The target is a Caenorhabditis protein containing a nucleotide-diphospho-sugar transferase domain, and the sequence used here may cover just one domain. The binder is a nanobody, modelled against a site where loops meet strands and helices.

Target sequence: MSFFLMRTNMIHALQKLGKPFWMLQADTIWRDNFFNSLDTNQFQGIDILLDQQGYDGTANIRKRTMNGANFYVPVKSSSQSLVESWLSWQKSVYITDPDLVKMFCLRGDYLCEYLPYSLVAGWEWIYGDQSNPPVMIQMDGETGGNKEKVLEKYNFWFLDKNDRCKPDKVSRGVIQMSEGTVPRVMTQSKNREQFWLKLGELLNQIPVFGHYSSIYGGFTSLYLQFF

Starting nanobody: QVQLQESGGGLVQAGGSLRLSCAASGNINSNSYMGWYRQAPGKEREFVAGINWRGITDYADSVKGRFTISRDNAKNTVYLQMNSLKPEDTAVYYCAVIQRRGPYSITVDDYWGQGTQVTVSS

The two are predicted to dock like this:
């Protein structure tokens, strides 16, 4: 049984118990109580809430794209139908739950909405102006590196050699998020990503090319739609 | 732009029945979700019932078995049949439509009616 099929079966079991649930990634940093930060009553009628990419701390959010790695599923019949559809697909095709979230939301089979940037953001926040810090930030991907070494560069590794939590490192990370002083370390992967983001901004000044402003993120989403 | 007009509210004795209607006009998507919410004096607005375009329904626990939501897609109208009414059901009832903003965006817009008063006397 694939890991993703096992995870989706666990989600379905929680739904049968009448429980709402969060799917959250392990490569996330939390600066506050995540679970008290969302008023789910304002999202009645929405079948799933999913995280997004493209927030850089400014008011300009024209680059919104689906991430789908972190999502909230409310207690309702249509949301249960959604997860049953994921199980059906995963029995026949090797596909992840984030990919299924994006597929069903993009096709319009279910009603979806983005989690607010005040709750969840990613790399674009770190490399933006770092205003309006999220409660949770995901440091997705790790091309070419040890995740611990990457997290240390951003002051987001809080364990010592003996896997003991160091409260001073935690405090430093939280303070730096609140003050907008998280280090912006340029790795080879991040340099390539920043290049494509800057190229997209330049192309956005020409109406014909404005829709290519998220080519890097859009390529990943387009690829997943075919699988 | 979506415009919503509720009707069918009024005064009814406990144990009675009432049928609310909400006609939606304007640019209604085929994949819209339609629902009813209510707000009693001094309380927050609460979900009552909802129905999606496939006919899948959801109800608040307080109204299950007593209220029935249905929709007529040809008329873009949603109905709430309220049976076995209790004084606790007294509230302003709001119709809502939730639909996708556009074919290339997953985000939704929500539209609300002005509300219709339902009063259940004992």
């Amino acid at each position: 049984m694939s890991f993703f099929l096992m995870r989706t079966n666990m989600i379905h079991a929680l739904q049968k118990l009448g429980k709402p649930f969060w799917m959250l990634q392990a490569d996330t940093i939390w600066r506050d109580n995540f679970f008290n930060s969302l008023d789910t009553n304002q999202f009645q009628g929405i079948d799933i809430l999913l995280d997004q990419q493209g927030y850089d701390g400014t008011a300009n959010i024209r680059k919104r794209t689906m991430n789908g790695a972190n999502f909230y599923v409310p207690v309702k019949s249509s949301s249960q139908s959604l997860v049953e559809s994921w199980l059906s697909w995963q029995k026949s095709v090797y596909i992840t739950d984030p990919d299924l979230v994006k597929m069903f939301c993009l096709r319009g089979d279910y009603l979806c909405e983005y989690l607010p940037y005040s709750l969840v953001a990613g790399w674009e926040w770190i490399y933006g102006d770092q205003s309006n810090p999220p409660v949770m930030i995901q440091m997705d991907g790790e091309t070419g590196g040890n995740k611990e070494k990457v997290l240390e560069k951003y002051n987001f590794w809080f364990l010592d050699k003996n896997d003991r939590c160091k409260p001073d490192k935690v405090s430093r990370g939280v303070i730096q998020m609140s003050e907008g002083t998280v280090p912006r370390v340029m790795t080879q992967s991040k340099n390539r990503e920043q290049f494509w983001l800057k190229l997209g901004e330049l192309l956005n000044q020409i109406p014909v090319f404005g829709h290519y402003s998220s080519i890097y993120g859009g390529f990943t989403s387009l690829y997943l739609q075919f699988f | 732009q979506v415009q919503l007009q509720e009707s069918g509210g009024g005064l009814v004795q406990a144990g009675g029945s009432l049928r609310l209607s909400c006609a939606a006009s304007g640019n209604i998507n085929s994949n819209s979700y339609m629902g009813w919410y209510r707000q009693a004096p001094g309380k927050e607005r609460e979900f009552v019932a909802g129905i999606n375009w496939r006919g899948i329904t959801d109800y608040a626990d307080s109204v299950k078995g007593r209220f029935t939501i249905s929709r007529d897609n040809a008329k873009n109208t949603v109905y709430l049949q309220m049976n076995s009414l209790k004084p606790e059901d007294t509230a302003v009832y709001y119709c809502a439509v939730i639909q996708r903003r556009g074919p290339y965006s997953i985000t939704v817009d929500d539209y609300w009616g002005q509300g219709t008063q339902v009063t259940v006397s004992s």

Numbering runs sequentially along each chain, without an antibody scheme. All structures and outcomes here are computed predictions rather than measurements, so real binding may differ.

At the start, the binder's CDR3 sets Ile106 against a largely hydrophobic target patch of Leu50, Met66, Cys105, Cys112 and Tyr114. CDR2 lies along target Lys76 to Ser78 and reaches Asp109 and Tyr110, while CDR1 and the framework cover target Gln44 and Gly45. Each mutant is built on and compared with the reference, the best design so far.

## Mutant 1: I56N/T57D

With I56N/T57D in CDR2, the nanobody is predicted to bind far worse. In the reference, binder Ile56 rests against target Ser77 and Ser78, and Thr57 grazes Ser77. The mutant cannot be placed reliably, so its contacts are unknown. Asparagine and aspartate are costly to strip of water, which may matter here.

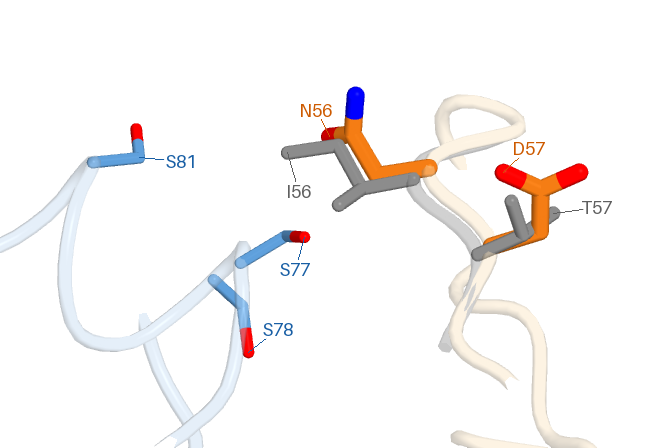
I56N/T57D overlaid on the reference pose, with old side chains gray, new ones orange, and target Ser77, Ser78 and Ser81 blue. Each close-up shows one of several predicted models, with close polar atoms joined by dashes; the text goes by what most predictions agree on, which may be fewer bonds.

## Mutant 2: D58E/I98L

D58E/I98L gives a poorer predicted binder. Asp58 in CDR2 lies against target Lys76, while Ile98 in CDR3 skims target Gln44 to Ile46 and Leu111. No dependable binding mode emerges after the swaps. Both preserve chemical character, so length or branching may be responsible.

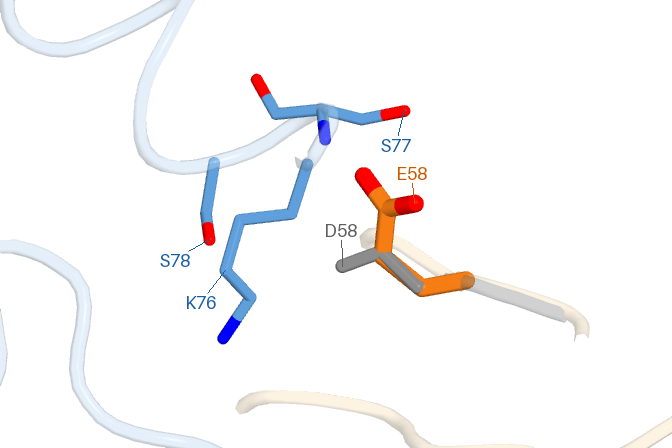
D58E on the reference pose, beside target Lys76, Ser77 and Ser78.

## Mutant 3: N52Y/I98V

The N52Y/I98V mutant is predicted to bind much worse. Binder Asn52 only brushes target Ser78, and Ile98 is also lightly engaged, so the old contacts explain little. A tyrosine ring might crowd CDR2 against the target, but the mutant's placement is too uncertain to tell.

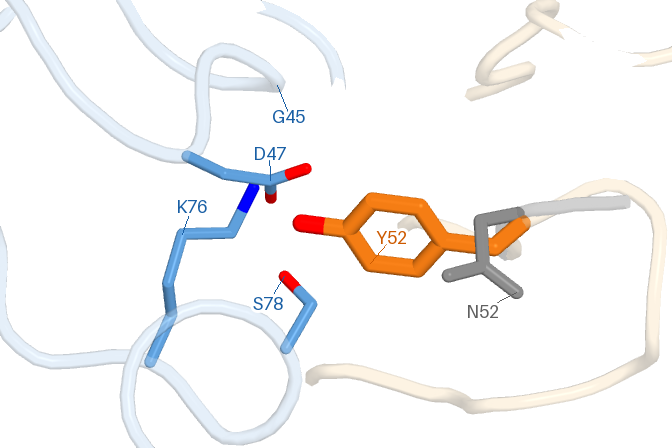
N52Y superimposed on the reference pose, with target Gly45, Asp47, Lys76 and Ser78.

## Mutant 4: D58Y/I106W

Combining D58Y/I106W makes a far poorer predicted binder, with no well-defined position on the target. Tyrosine removes the binder's negative charge next to target Lys76. Tryptophan may be too bulky for the hydrophobic patch that Ile106 occupies. Either could account for the loss.

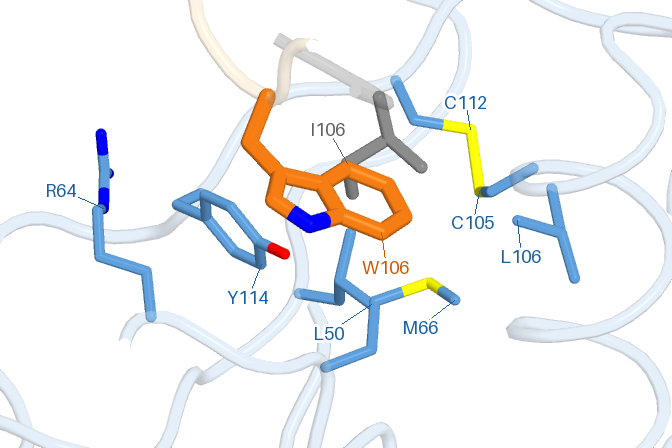
I106W on the reference pose, among target Leu50, Met66, Cys105 and Tyr114.

## Mutant 5: Y33A/I98M/I106L

Y33A/I98M/I106L is predicted to bind far worse. Alanine removes the CDR1 ring that covers target Gly45 and Leu111, methionine adds flexibility at binder position 98, and leucine shifts the branch point of the side chain facing the hydrophobic patch. Surface fit plausibly suffers, though there is no trustworthy mutant complex to check.

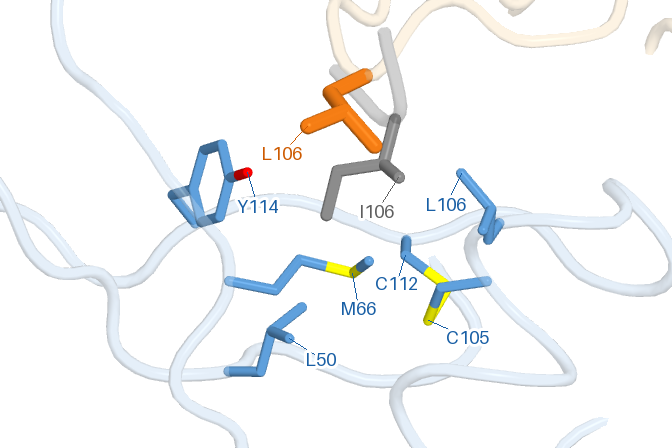
I106L laid over the reference pose, with target Leu50, Met66, Cys112 and Tyr114.

## Mutant 6: W53F/I106L/T107G

The swaps W53F/I106L/T107G yield a much poorer predicted binder whose placement is unresolved. In the reference, binder Trp53 just reaches target Asp109, and Thr107 lightly meets target Arg64, Glu113 and Tyr114. Glycine may loosen CDR3 right beside the reshaped residue 106. I106L is again a suspect, but it is not tested alone.

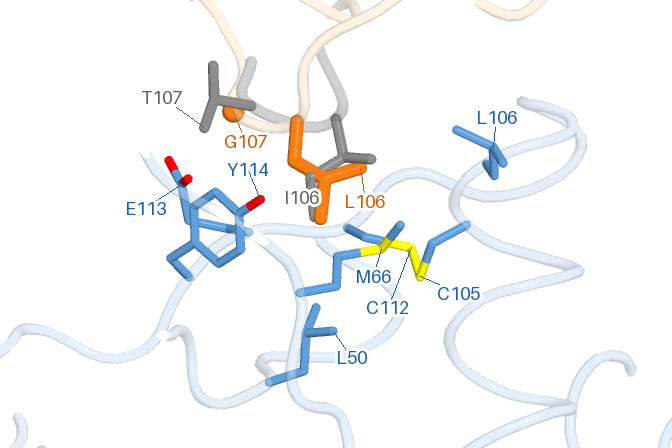
I106L/T107G with target Met66, Cys105, Glu113 and Tyr114.

## Mutant 7: S32N/I56L

S32N/I56L is a better predicted binder and becomes the reference. Binder residue 32, in CDR1, has no lasting target contact before or after. Leu56 lies against target Ser77 and Ser78, just as isoleucine does. Leucine may fit this helical surface more comfortably, or Asn32 may influence its own loop; the contacts do not settle it.

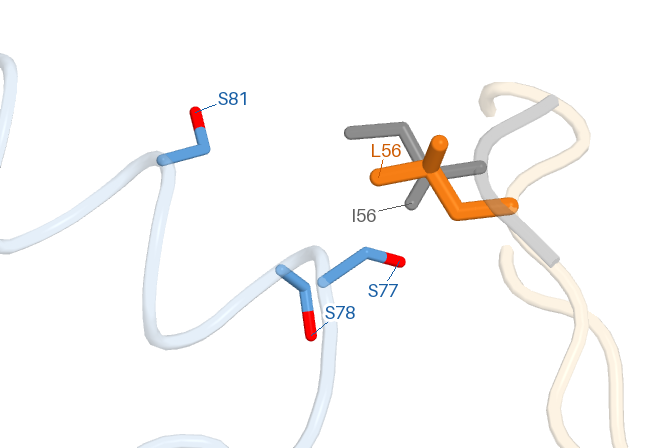
I56L beside target Ser77, Ser78 and Ser81.

## Mutant 8: L56P/D58Y/I106V

With L56P/D58Y/I106V, the design is predicted to bind much worse, and its new contacts cannot be assigned. In the current reference, binder Asp58 forms a salt bridge with target Lys76, which tyrosine cannot do. Proline may also distort CDR2, and the shorter valine offers the hydrophobic patch less surface.

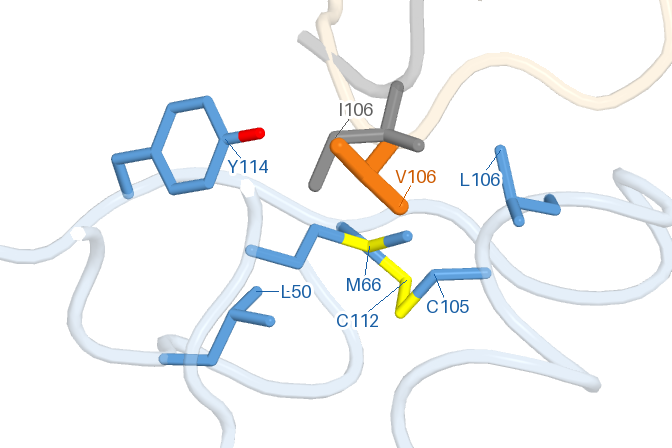
I106V on the reference pose, facing target Leu50, Met66, Cys105 and Tyr114.

## Mutant 9: Y33L/R54Y

Y33L/R54Y produces a far poorer predicted binder with no convincing docked arrangement. Binder Tyr33 covers target Gly45 in the reference, while Arg54 now only grazes target Asp109 and Tyr110. A flat ring may suit the glycine's exposed backbone better than leucine does, and losing a positive charge near Asp109 could add to the cost.

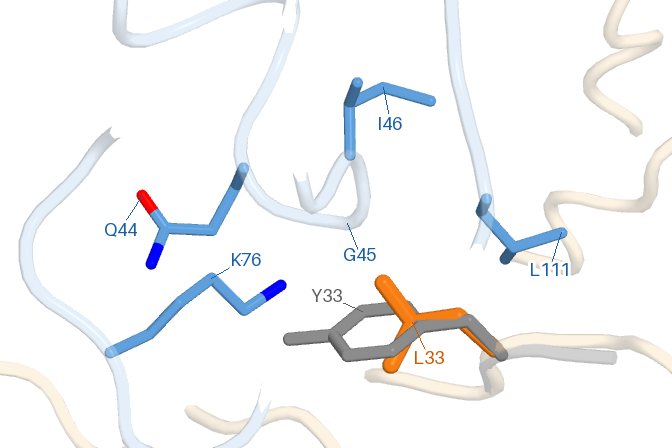
Y33L overlaid on the reference pose, near target Gln44, Gly45 and Leu111.

## Mutant 10: N31K/T57A

The N31K/T57A mutant is predicted to bind better, and both swaps are carried forward. In CDR1, Asn31's hydrogen bond to the backbone of target Gly108 gives way to a salt bridge from Lys31 to target Asp109. In CDR2, Ala57 hydrogen-bonds through its backbone to target Ser77, which threonine only brushes.

Elsewhere, binder Trp53 gains a hydrogen bond to the Asp109 backbone, while Asp58 loses its salt bridge with target Lys76. The new polar contacts appear to outweigh that loss, though neither swap can be credited alone.

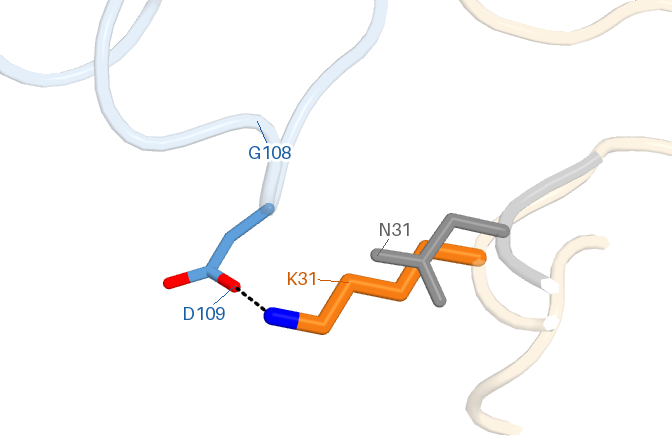
N31K next to target Gly108 and Asp109.

## Mutant 11: R100M/I106Y

R100M/I106Y in CDR3 is a much poorer predicted binder than the new reference. Binder Arg100 leans on target Leu106 and hydrogen-bonds to its backbone, a bond that methionine's side chain cannot donate. Tyrosine at binder position 106 brings bulk and a hydroxyl to the hydrophobic patch. Both are plausible causes, but the mutant's orientation is uncertain.

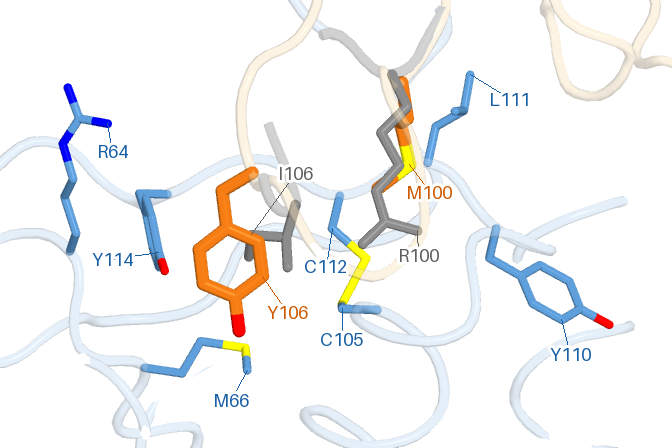
R100M/I106Y on the reference pose, with target Met66, Cys105, Tyr110 and Tyr114.

## Mutant 12: Y33F/G55R

Y33F/G55R is predicted to bind about equally well, so the reference stays. Binder Phe33 keeps the contact with target Gly45 and adds Gln44, and binder Ile98 also settles against Gly45. Position 55 in CDR2 makes no persistent contact as glycine or arginine. The Tyr33 hydroxyl seems dispensable, unless the swaps offset each other.

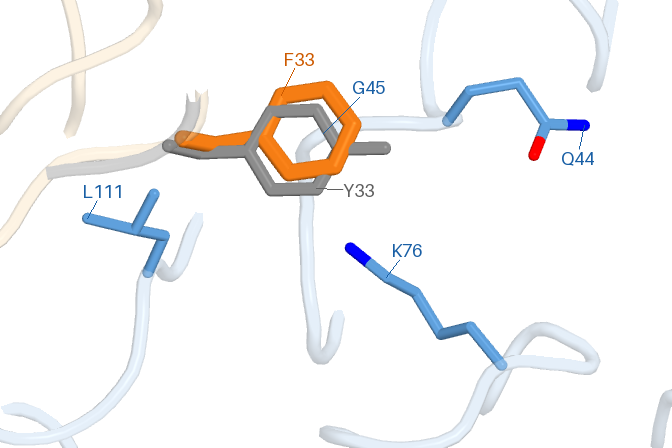
Y33F beside target Gln44, Gly45, Lys76 and Leu111.

## Mutant 13: L56M/I106R

After L56M/I106R, the nanobody is predicted to bind far worse. Binder Met56 retains target Ser78 but lets go of Ser77. Arg106 still meets target Met66 and Leu106, but loses Leu50, Cys105 and Tyr114. A backbone hydrogen bond from binder Val108 to target Glu113 also disappears. The pattern suggests that the patch accommodates a charged group poorly, disturbing the neighbouring stretch of CDR3.

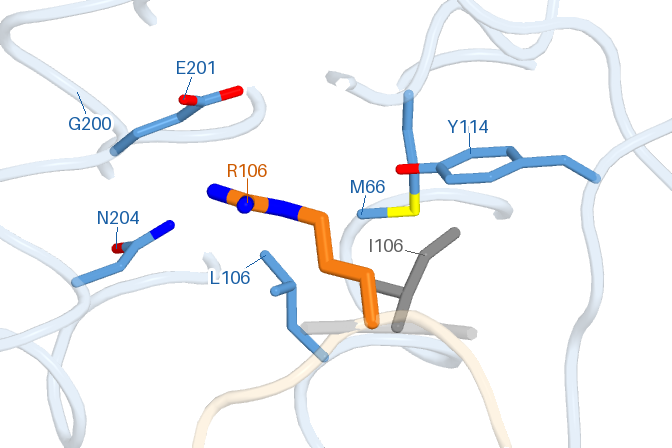
I106R with the reference binder laid onto the mutant's pose, near target Met66, Leu106, Tyr114 and Glu201.

## Mutant 14: K31L/R100L

K31L/R100L makes a much poorer predicted binder that cannot be docked with confidence. Leucine side chains can supply neither Lys31's salt bridge to target Asp109 nor Arg100's hydrogen bond to the target Leu106 backbone. This part of the site probably needs polar partners.

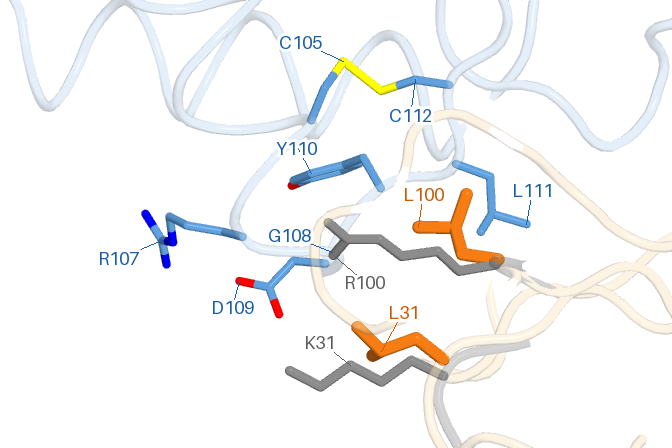
K31L/R100L on the reference pose, with target Arg107, Gly108, Asp109 and Tyr110.

## Mutant 15: Y33F/I98V/T107S

Y33F/I98V/T107S is predicted to bind better and takes over as the reference. Binder Phe33 again adds target Gln44 to its Gly45 contact, and Val98 touches Gly45 as well as Leu111. Ser107 trades threonine's packing against target Glu113 and Tyr114 for a hydrogen bond to Glu113. Binder Asp58 also comes to rest against target Ser77.

Since Y33F brings no gain alongside G55R, the CDR3 swaps may matter more, though none is isolated. I98V also appears in the much poorer mutant 3, a reminder that a losing combination need not condemn each of its swaps.

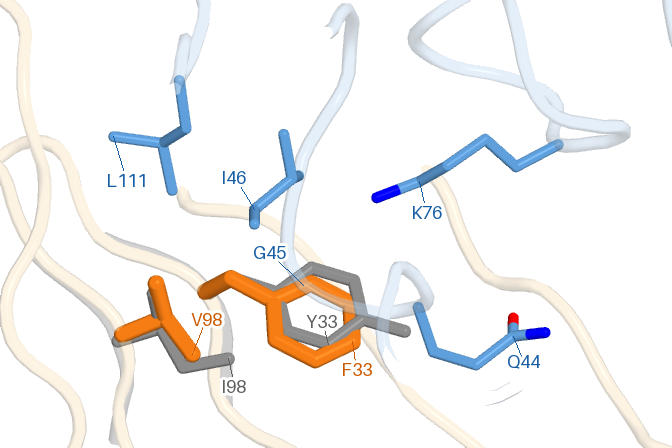
Y33F/I98V with target Gln44, Gly45, Ile46 and Leu111.

## What the predictions favor

The best design carries N31K/S32N/Y33F/I56L/T57A/I98V/T107S. It is a far better predicted binder than the start, and its interface is modelled with moderate confidence.

Final nanobody: QVQLQESGGGLVQAGGSLRLSCAASGNINSKNFMGWYRQAPGKEREFVAGINWRGLADYADSVKGRFTISRDNAKNTVYLQMNSLKPEDTAVYYCAVVQRRGPYSISVDDYWGQGTQVTVSS

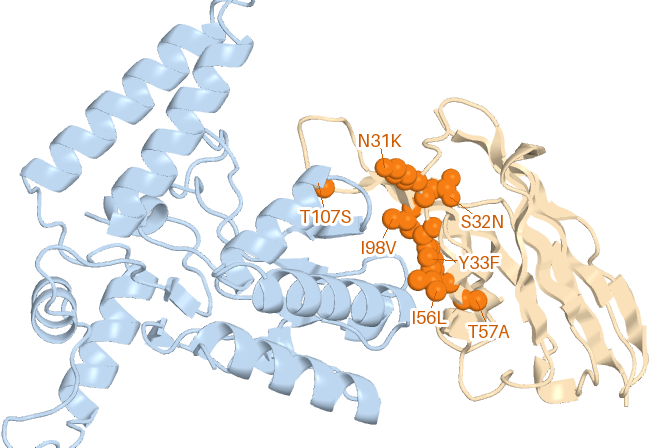
The whole final complex, with the target pale blue, the binder pale orange and side chains that differ from the start as orange spheres.

The predictions favor isoleucine at binder position 106, against target Met66, Cys105 and Tyr114. Every mutant replacing it is predicted to bind far worse, although each also carries other swaps. Nearby, a small hydroxyl side chain at 107 and the Val108 backbone hydrogen-bond to target Glu113.

Along target Leu106 to Tyr110, the favored partners are positive charges and hydrogen-bond donors: binder Lys31, Trp53, Arg54 and Arg100. Target Gln44 and Gly45 take an aromatic ring at binder position 33, supported by a compact aliphatic residue at 98 and framework Tyr37 and Phe47. Target Lys76 to Ser78 pairs with binder Leu56 and Asp58, with alanine between them.

The predictions argue against combinations that reshape or charge binder residue 106, remove the ring at 33, replace Asp58, or turn Lys31 and Arg100 hydrophobic.